# Substitutions in a minibinder against a bacterial cupin domain-containing protein

The target is a bacterial cupin domain-containing protein.

Target sequence: MVKAVDIQAALATRPVLRGRGPDTPEGEVAEAFATLAAFREGGVFAGGFAGDTAWERHSKGDELVQVLSGETTLTILTDEGPQVLEMKAGMLAVVPRGCWHRFQAPDGVTLLTATPQPTDHSTAQDPRLEE

Starting minibinder, the first template: NKYEVLKEFEVEVLGEKFTAKIRKNSISFESKDGLASAEAFREPDNVKIVVRYKKRFRSQIPPLSALSVEEVVKLMKEALRDFLKEMRAKE

In silico complex, binder last:
């Protein structure tokens, strides 16, 4: 049975992750993000945070990212260098498969994503280089 | 308390032994040399599985599932096996 999901209700029981950095324990990130639905080989997720993420990439497919509230800088590393997107509520972006990207949201952001799983992570300054 | 180990046992992944520990809201596997690990973080409506080898890690959040401890352990073993095969092939 297909059903609608109330995103606000799903997030109401979860903390907003403040002071997020690339080294924030993944258990704390897990507490902040809700799994809303299965979608293809991944899911639809939502969560709120302030701070910065590690570099992420999704080798299995493109990721849809929508800002539900607040604002963020989204940096996507491409063959032509960093693409820096300033995003606020009402905007979306598609992160291409395999591209390292990260979010910086000093004043906070709530994201809705359709994300292929799994996710690779790197805390390196340039994640494309060997460690 | 959430850090209390409720159960401890061994699991084997790719012929390597890991110490497995079950806590109230998490499960961890740790290799004897400390270079490889897996963690699962259990929330009421999801679980997040994180596997690590040296400086790299990979995460997975299965969509909308109420997984038993047994099912989570199975997923952790599978994720860790796949990740370690990939990471060690690059060495």
């Amino acid at each position: 049975m297909v059903k609608a999901v109330d995103i606000q209700a799903a997030l109401a029981t979860r903390p907003v992750l403040r002071g997020r950095g690339p080294d924030t324990p993944e258990g704390e990130v897990a507490e902040a993000f809700a799994t809303l639905a299965a979608f293809r080989e991944g899911g639809v997720f939502a969560g709120g945070f302030a701070g910065d993420t590690a570099w992420e990439r999704h080798s299995k497919g493109d990721e849809l990212v929508q800002v539900l509230s607040g604002e963020t800088t989204l940096t996507i590393l491409t063959d032509e260098g960093p693409q820096v997107l300033e995003m606020k509520a009402g905007m979306l972006a598609v992160v291409p498969r395999g591209c390292w990207h990260r979010f910086q949201a000093p004043d906070g952001v709530t994201l809705l994503t359709a994300t292929p799983q799994p996710t690779d992570h790197s805390t390196a300054q340039d994640p494309r280089l060997e460690e | 308390n959430k850090y209390e180990v409720l159960k401890e046992f061994e699991v084997e992944v790719l012929g390597e032994k890991f110490t497995a520990k079950i806590r109230k809201n998490s499960i961890s596997f740790e290799s004897k040399d400390g270079l490889a690990s897996a963690e699962a973080f259990r929330e009421p409506d999801n679980v997040k599985i994180v596997v690590r080898y040296k400086k790299r890690f990979r995460s997975q959040i299965p969509p909308l599932s109420a997984l038993s401890v047994e099912e989570v352990v199975k997923l952790m073993k599978e994720a860790l096996r796949d990740f370690l095969k990939e990471m060690r092939a690059k060495e």

All structures and binding outcomes here are computer predictions, not measurements.

## Phe41→Asn/Asn46→Arg

With Phe41→Asn/Asn46→Arg, predicted binding is about the same as the template's. In binder strand 4, Phe41 rests against target Glu26 and Gly27, whereas Asn41 finds no lasting partner. In strand 5, Arg46 only grazes target Thr35, to which Asn46 hydrogen-bonds. Neither original contact seems essential, and the template is unchanged.

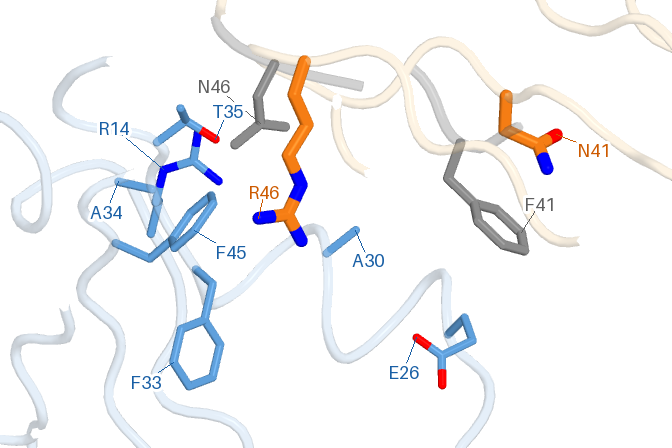
Phe41→Asn/Asn46→Arg, with old side chains in gray, new ones in orange and target residues, including Glu26, Ala30 and Thr35, in blue. These views use one predicted model apiece and draw its polar contacts as dashes; the text counts only contacts that most of the models share.

## Phe41→Leu/Lys48→Glu/Arg58→Tyr/Ile61→Met

Phe41→Leu/Lys48→Glu/Arg58→Tyr/Ile61→Met makes little difference to predicted binding and is not kept. The salt bridges from binder Lys48 and Arg58 to target Glu26 and Asp120 disappear, Glu48 faces a like charge, and Leu41 hardly reaches the target. Broader packing may compensate: Tyr58 lies along target Pro118 to Asp120, and Met61 reaches target Ala30 as well as Phe45.

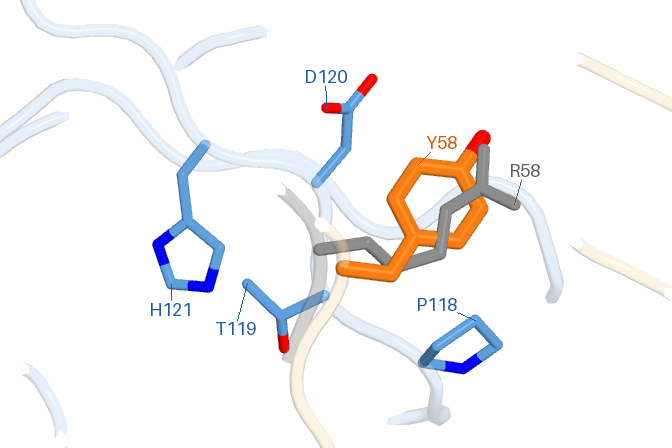
Arg58→Tyr beside target Pro118, Thr119, Asp120 and His121.

## Ser59→Ile

The Ser59→Ile candidate is predicted to bind far more weakly and is set aside. Ser59 sits in binder strand 6, pairing its backbone with target Thr119 and hydrogen-bonding to target His121. Isoleucine keeps the pairing but loses the His121 bond, and places a branched hydrocarbon against target Glu26 and His121. That bulk probably suits this polar spot poorly.

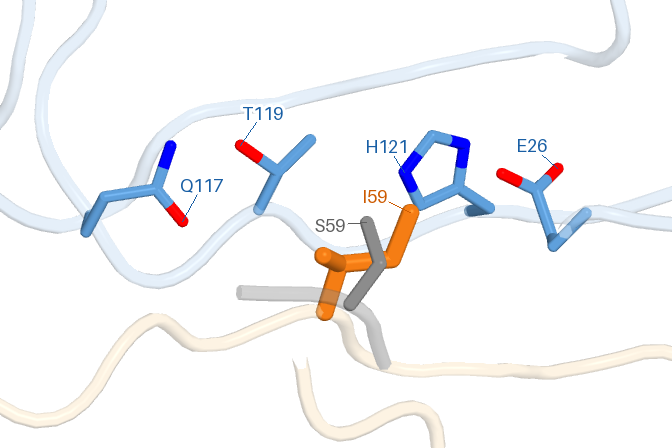
Ser59→Ile among target Glu26, Gln117, Thr119 and His121.

## Lys48→Gly/Ile61→Asn

Predicted binding holds level with Lys48→Gly/Ile61→Asn, so the template stays. Glycine removes the strand 5 salt bridge to target Glu26. In the loop after strand 6, Asn61 trades nonpolar contact with target Phe45 for an added hydrogen bond to target Gln117. Either the new bond offsets the losses, or the lost contacts contribute little here.

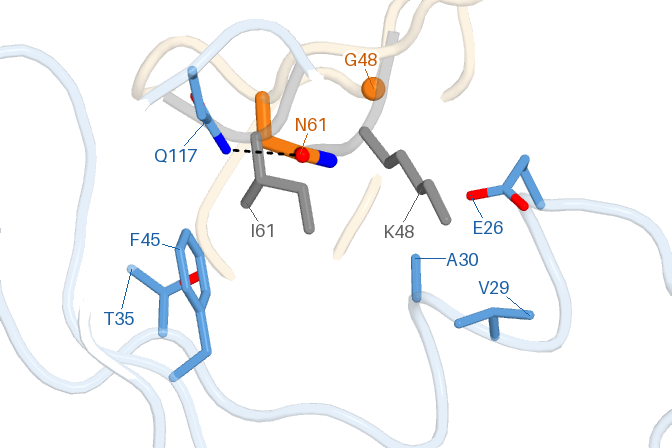
Lys48→Gly/Ile61→Asn with target Glu26, Ala30, Phe45 and Gln117.

## Phe57→Ala

Phe57→Ala leaves predicted binding essentially unchanged and is not adopted. Removing the ring from strand 6 ends its contact with target Glu26, but alanine still touches target His121 and pairs with its backbone. Binder Lys55 gains a backbone bond to target Thr123, while binder Ile61 loses one to target Gln117. The main chain at position 57 appears to matter more than the ring.

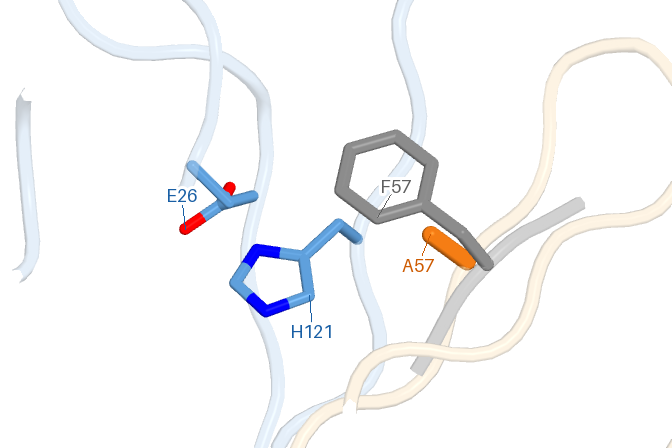
Phe57→Ala next to target Glu26 and His121.

## Phe57→Val/Ser59→Ala

The Phe57→Val/Ser59→Ala candidate is predicted to bind about as tightly as the template, which remains in place. Both backbone bonds, to target His121 and Thr119, survive. Alanine, like isoleucine, gives up the serine's hydrogen bond to His121, yet here there is no evident cost. This suggests that small size at position 59 counts for more than the hydroxyl.

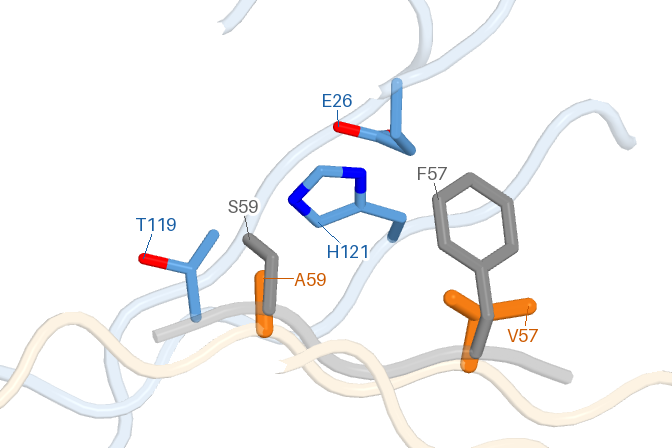
Phe57→Val/Ser59→Ala alongside target Glu26, Thr119 and His121.

## Leu64→Phe

Leu64→Phe has no appreciable effect on predicted binding and is not carried forward. From its binder loop, Leu64 leans on target Thr35 and Ala37, while the larger phenylalanine makes no consistent contact. Binder Lys55 again gains a backbone bond to target Thr123. The leucine's packing looks dispensable.

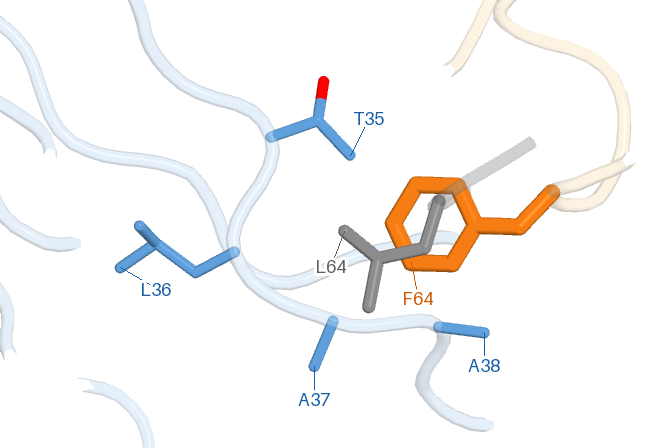
Leu64→Phe near target Thr35, Leu36, Ala37 and Ala38.

## Val50→Ile/Gln60→Glu

With Val50→Ile/Gln60→Glu, the binder is predicted to bind more weakly, and both substitutions are dropped. The partners stay the same: target Glu26 for position 50 in strand 5, and target Pro118 for position 60 in strand 6. Binder Phe41 loses touch with Glu26, perhaps because of the larger isoleucine, but the contacts do not clearly implicate either substitution.

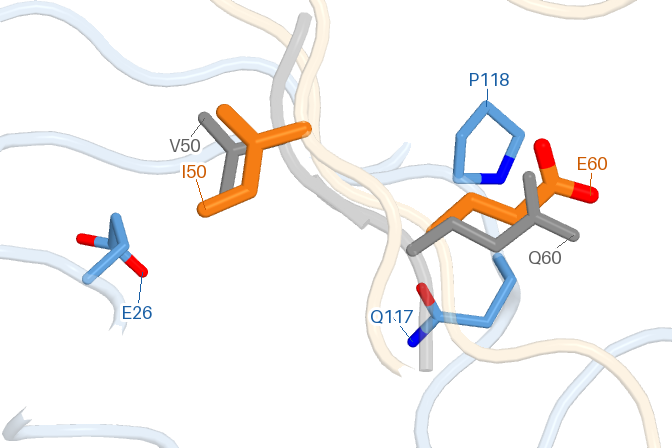
Val50→Ile/Gln60→Glu with target Glu26, Gln117 and Pro118.

## Asn46→His/Pro63→Tyr

The Asn46→His/Pro63→Tyr candidate is predicted to bind more tightly and becomes the template. Loop residue Pro63 only brushes target Ala38, whereas tyrosine settles against it. His46 stays against target Thr35, though without the asparagine's hydrogen bond. Elsewhere, binder Phe41 reaches target Ala30, and binder Lys55 engages target Thr123 and Ala124. The two aromatic rings plausibly cover the target's Thr35 to Ala38 stretch better, but their contributions cannot be separated.

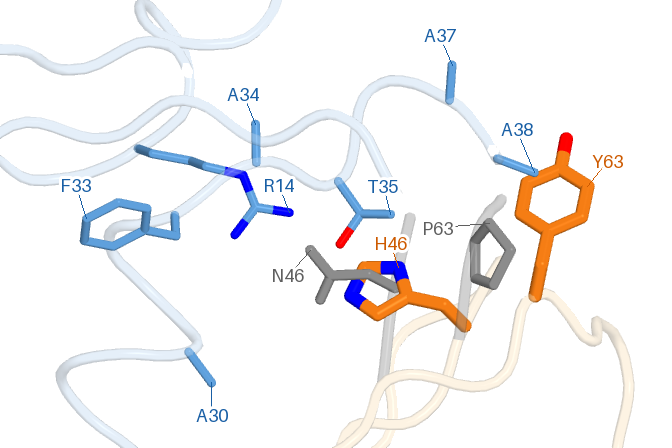
Asn46→His/Pro63→Tyr with target Arg14, Thr35, Ala37 and Ala38.

## Phe41→Thr/Phe57→His/Ile61→Val/Tyr63→Ile

Phe41→Thr/Phe57→His/Ile61→Val/Tyr63→Ile is predicted to bind much more weakly than the new template and is discarded. Thr41 loses the phenylalanine's contacts with target Glu26, Gly27 and Ala30, and binder Lys2 and Lys55 lose their bonds to target Glu31 and Thr123. His57 adds a hydrogen bond to Glu26, while Val61 and Ile63 still meet target Phe45 and Ala38. Since earlier candidates tolerate replacing Phe41, the cost may come from several losses together.

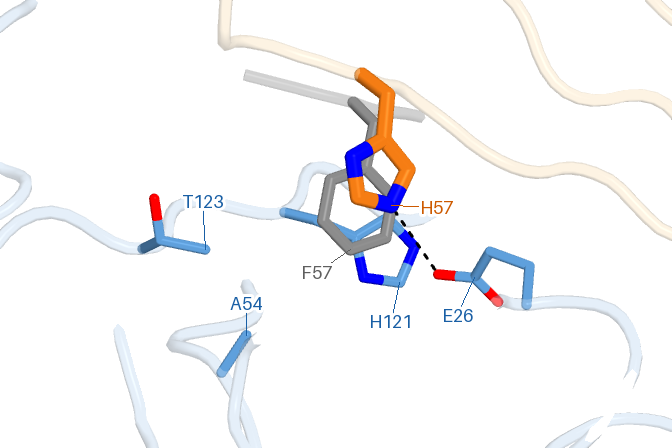
Phe57→His among target Glu26, Ala54, His121 and Thr123.

## Arg56→Lys/Arg58→Val/Gln60→Phe/Phe83→Ile

Predicted binding weakens with Arg56→Lys/Arg58→Val/Gln60→Phe/Phe83→Ile, so the template stands. In strand 6, Arg56 lies against target Trp100, Ser122 and Glu130 and hydrogen-bonds to the backbone of target Pro127; lysine merely skims Glu130. Val58 cannot form the salt bridge to target Asp120, and Ile83, in the binder's helix, loses a faint contact with that residue. Phe60 adds contact with target Gln117. Losing the arginines is a plausible cause, though neither is tested alone.

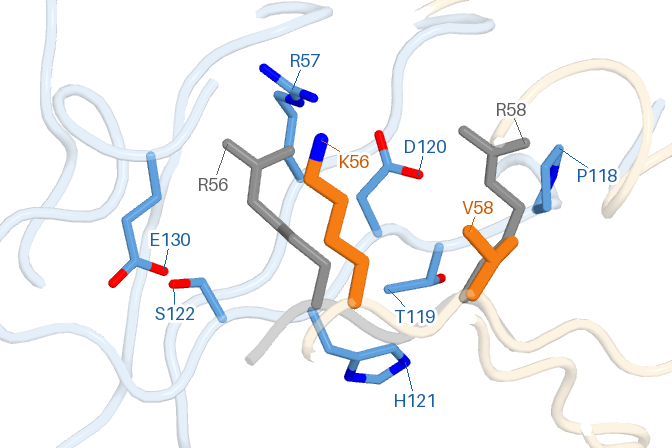
Arg56→Lys/Arg58→Val with target Pro118, Asp120, Ser122 and Glu130.

## Glu43→Tyr/Lys48→Arg

The Glu43→Tyr/Lys48→Arg candidate is predicted to bind far more weakly and is not kept. Arg48 preserves the salt bridge to target Glu26. In strand 4, Tyr43 exchanges a marginal contact with target Arg14 for a hydrogen bond to the backbone of target Gly27. Both new side chains press on target Ala30, while binder Phe41 loses Glu26 and Ala30, and binder Lys2 loses its salt bridge to target Glu31. The larger pair may crowd its neighbors off the target's helical surface.

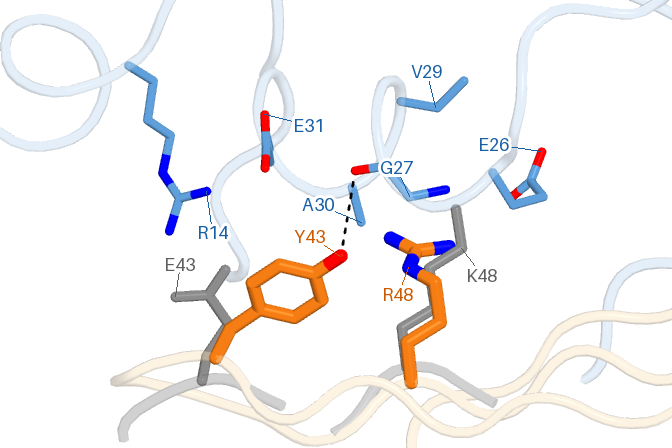
Glu43→Tyr/Lys48→Arg facing target Arg14, Glu26, Gly27, Ala30 and Glu31.

## Lys55→His/Ser59→Pro

Lys55→His/Ser59→Pro sharply weakens predicted binding and is left behind. In the loop before strand 6, His55 retains the lysine's contacts with target Thr123 and Ala124. Pro59 has neither a backbone NH nor a hydroxyl, and the bonds to target Thr119 and His121 vanish. Binder Arg56 and Gln60 also lose their holds on target Pro127 and Pro118. Disruption of strand pairing by proline is the likelier explanation.

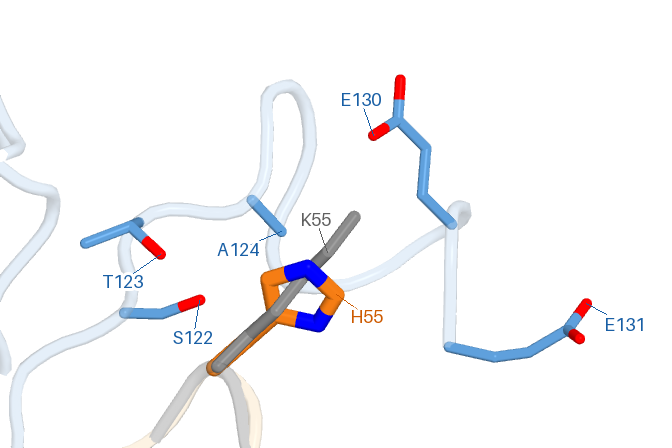
Lys55→His beside target Ser122, Thr123 and Ala124.

## Gln60→Asp

With Gln60→Asp alone, the binder is predicted to bind more tightly, and this candidate becomes the template. Both side chains sit against target Pro118, so the contacts do not explain the gain. Aspartate is shorter and negatively charged, but the weaker prediction for the earlier candidate containing Glu60 cautions against crediting charge alone.

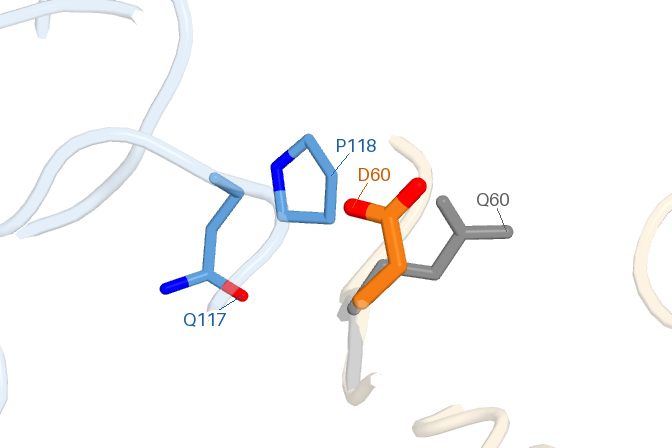
Gln60→Asp next to target Gln117 and Pro118.

## Val50→Tyr

Val50→Tyr is predicted to bind more weakly, so the template keeps its valine. The ring extends this position's reach from target Glu26 to Ala30. However, binder Lys48 loses its salt bridge to Glu26 and sits near the positive target Arg14, while binder Glu39 comes close to the negative Glu26. Tyrosine seems to displace the neighboring lysine into less favorable surroundings.

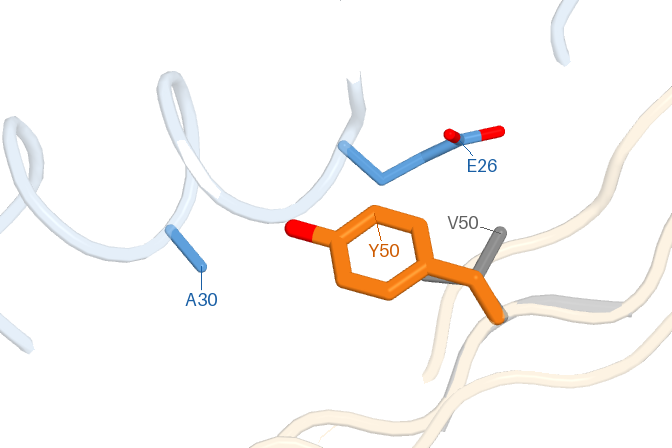
Val50→Tyr with target Glu26 and Ala30.

## Lys48→Val/Val50→Asn

Predicted binding is far weaker with Lys48→Val/Val50→Asn, and neither substitution is retained. Val48 loses the salt bridge to target Glu26 and finds no other partner, while Asn50 still touches Glu26. Binder Lys55 also disengages from target Thr123 and Ala124. Earlier candidates tolerate losing this salt bridge, so the cost may lie in the polar residue at position 50 or in changing both neighbors together.

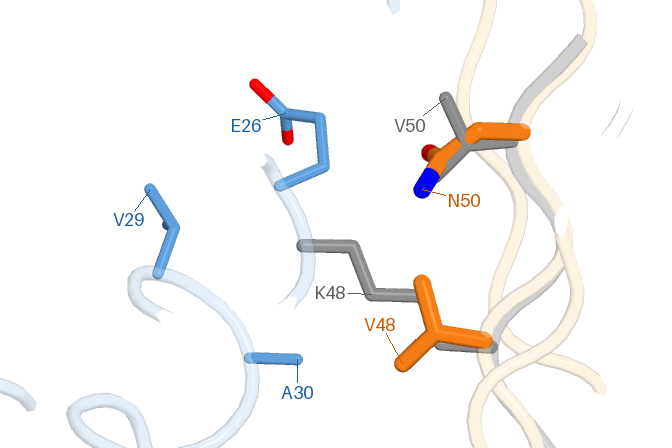
Lys48→Val/Val50→Asn opposite target Glu26, Val29 and Ala30.

## Asn25→Ala/Lys48→Tyr/Val50→Tyr/Phe57→Ala

The Asn25→Ala/Lys48→Tyr/Val50→Tyr/Phe57→Ala candidate is predicted to bind more tightly and is adopted. Tyr48 replaces the salt bridge to target Glu26 with a hydrogen bond and lies across Glu26 and Ala30. Tyr50 now spans target Glu26 and His121, the residues formerly covered by binder Phe57, while Ala57 maintains backbone pairing with His121. Loop position 25 has no lasting target contact before or after.

On their own, Val50→Tyr weakens predicted binding and Phe57→Ala is neutral, which suggests that the substitutions cooperate. Alanine may make room for Tyr50, and there is no longer a lysine at position 48 to displace.

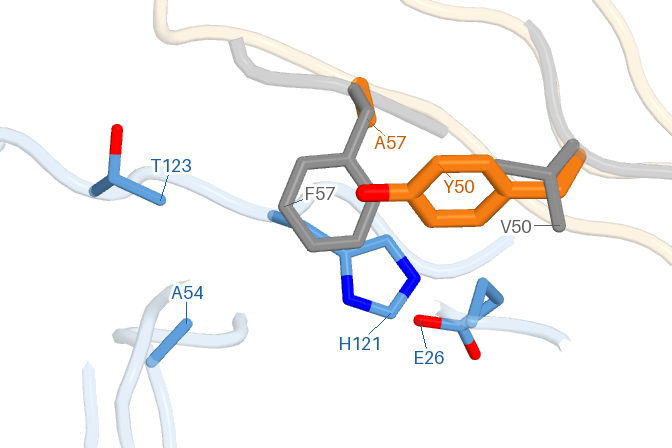
Val50→Tyr/Phe57→Ala among target Glu26, Ala54, His121 and Thr123.

## The resulting design

The best design overall carries Asn25→Ala/Asn46→His/Lys48→Tyr/Val50→Tyr/Phe57→Ala/Gln60→Asp/Pro63→Tyr. It is predicted to bind far more tightly than the starting minibinder, and its interface is modelled with confidence.

Final sequence: NKYEVLKEFEVEVLGEKFTAKIRKASISFESKDGLASAEAFREPDHVYIYVRYKKRARSDIPYLSALSVEEVVKLMKEALRDFLKEMRAKE

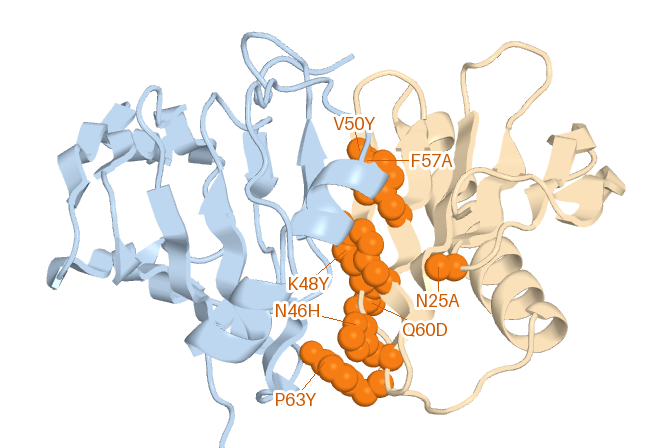
The whole final complex, with the target in pale blue, the binder in pale orange and side chains that differ from the start as orange spheres.

## What this target wants from a binder

The predictions favor intact strand pairing, with binder positions 55, 57 and 59 bonded to the backbone of target Thr123, His121 and Thr119. Position 59 appears to need a small residue, serine or alanine. Along the same strand they favor aspartate at 60 and, less certainly, Arg56 and Arg58, which form salt bridges with target Glu130 and Glu131, and with Asp120, respectively.

Beside the strand, the predictions favor aromatic cover. Binder Phe41, Tyr48 and Tyr50 surround target Glu26, accompanied by a small residue at 57. Binder His46 and Tyr63 cover target Thr35 and Ala38, and in the final design Tyr63 also hydrogen-bonds to the backbone of target Gly42. Binder positions 61 and 64 seem more permissive.

The predictions disfavor branched bulk or proline at binder position 59, tyrosine at 43 together with arginine at 48, and valine at 48 together with asparagine at 50. They also disfavor enlarging position 50 while Lys48 and Phe57 remain, so these three neighbors are best designed together.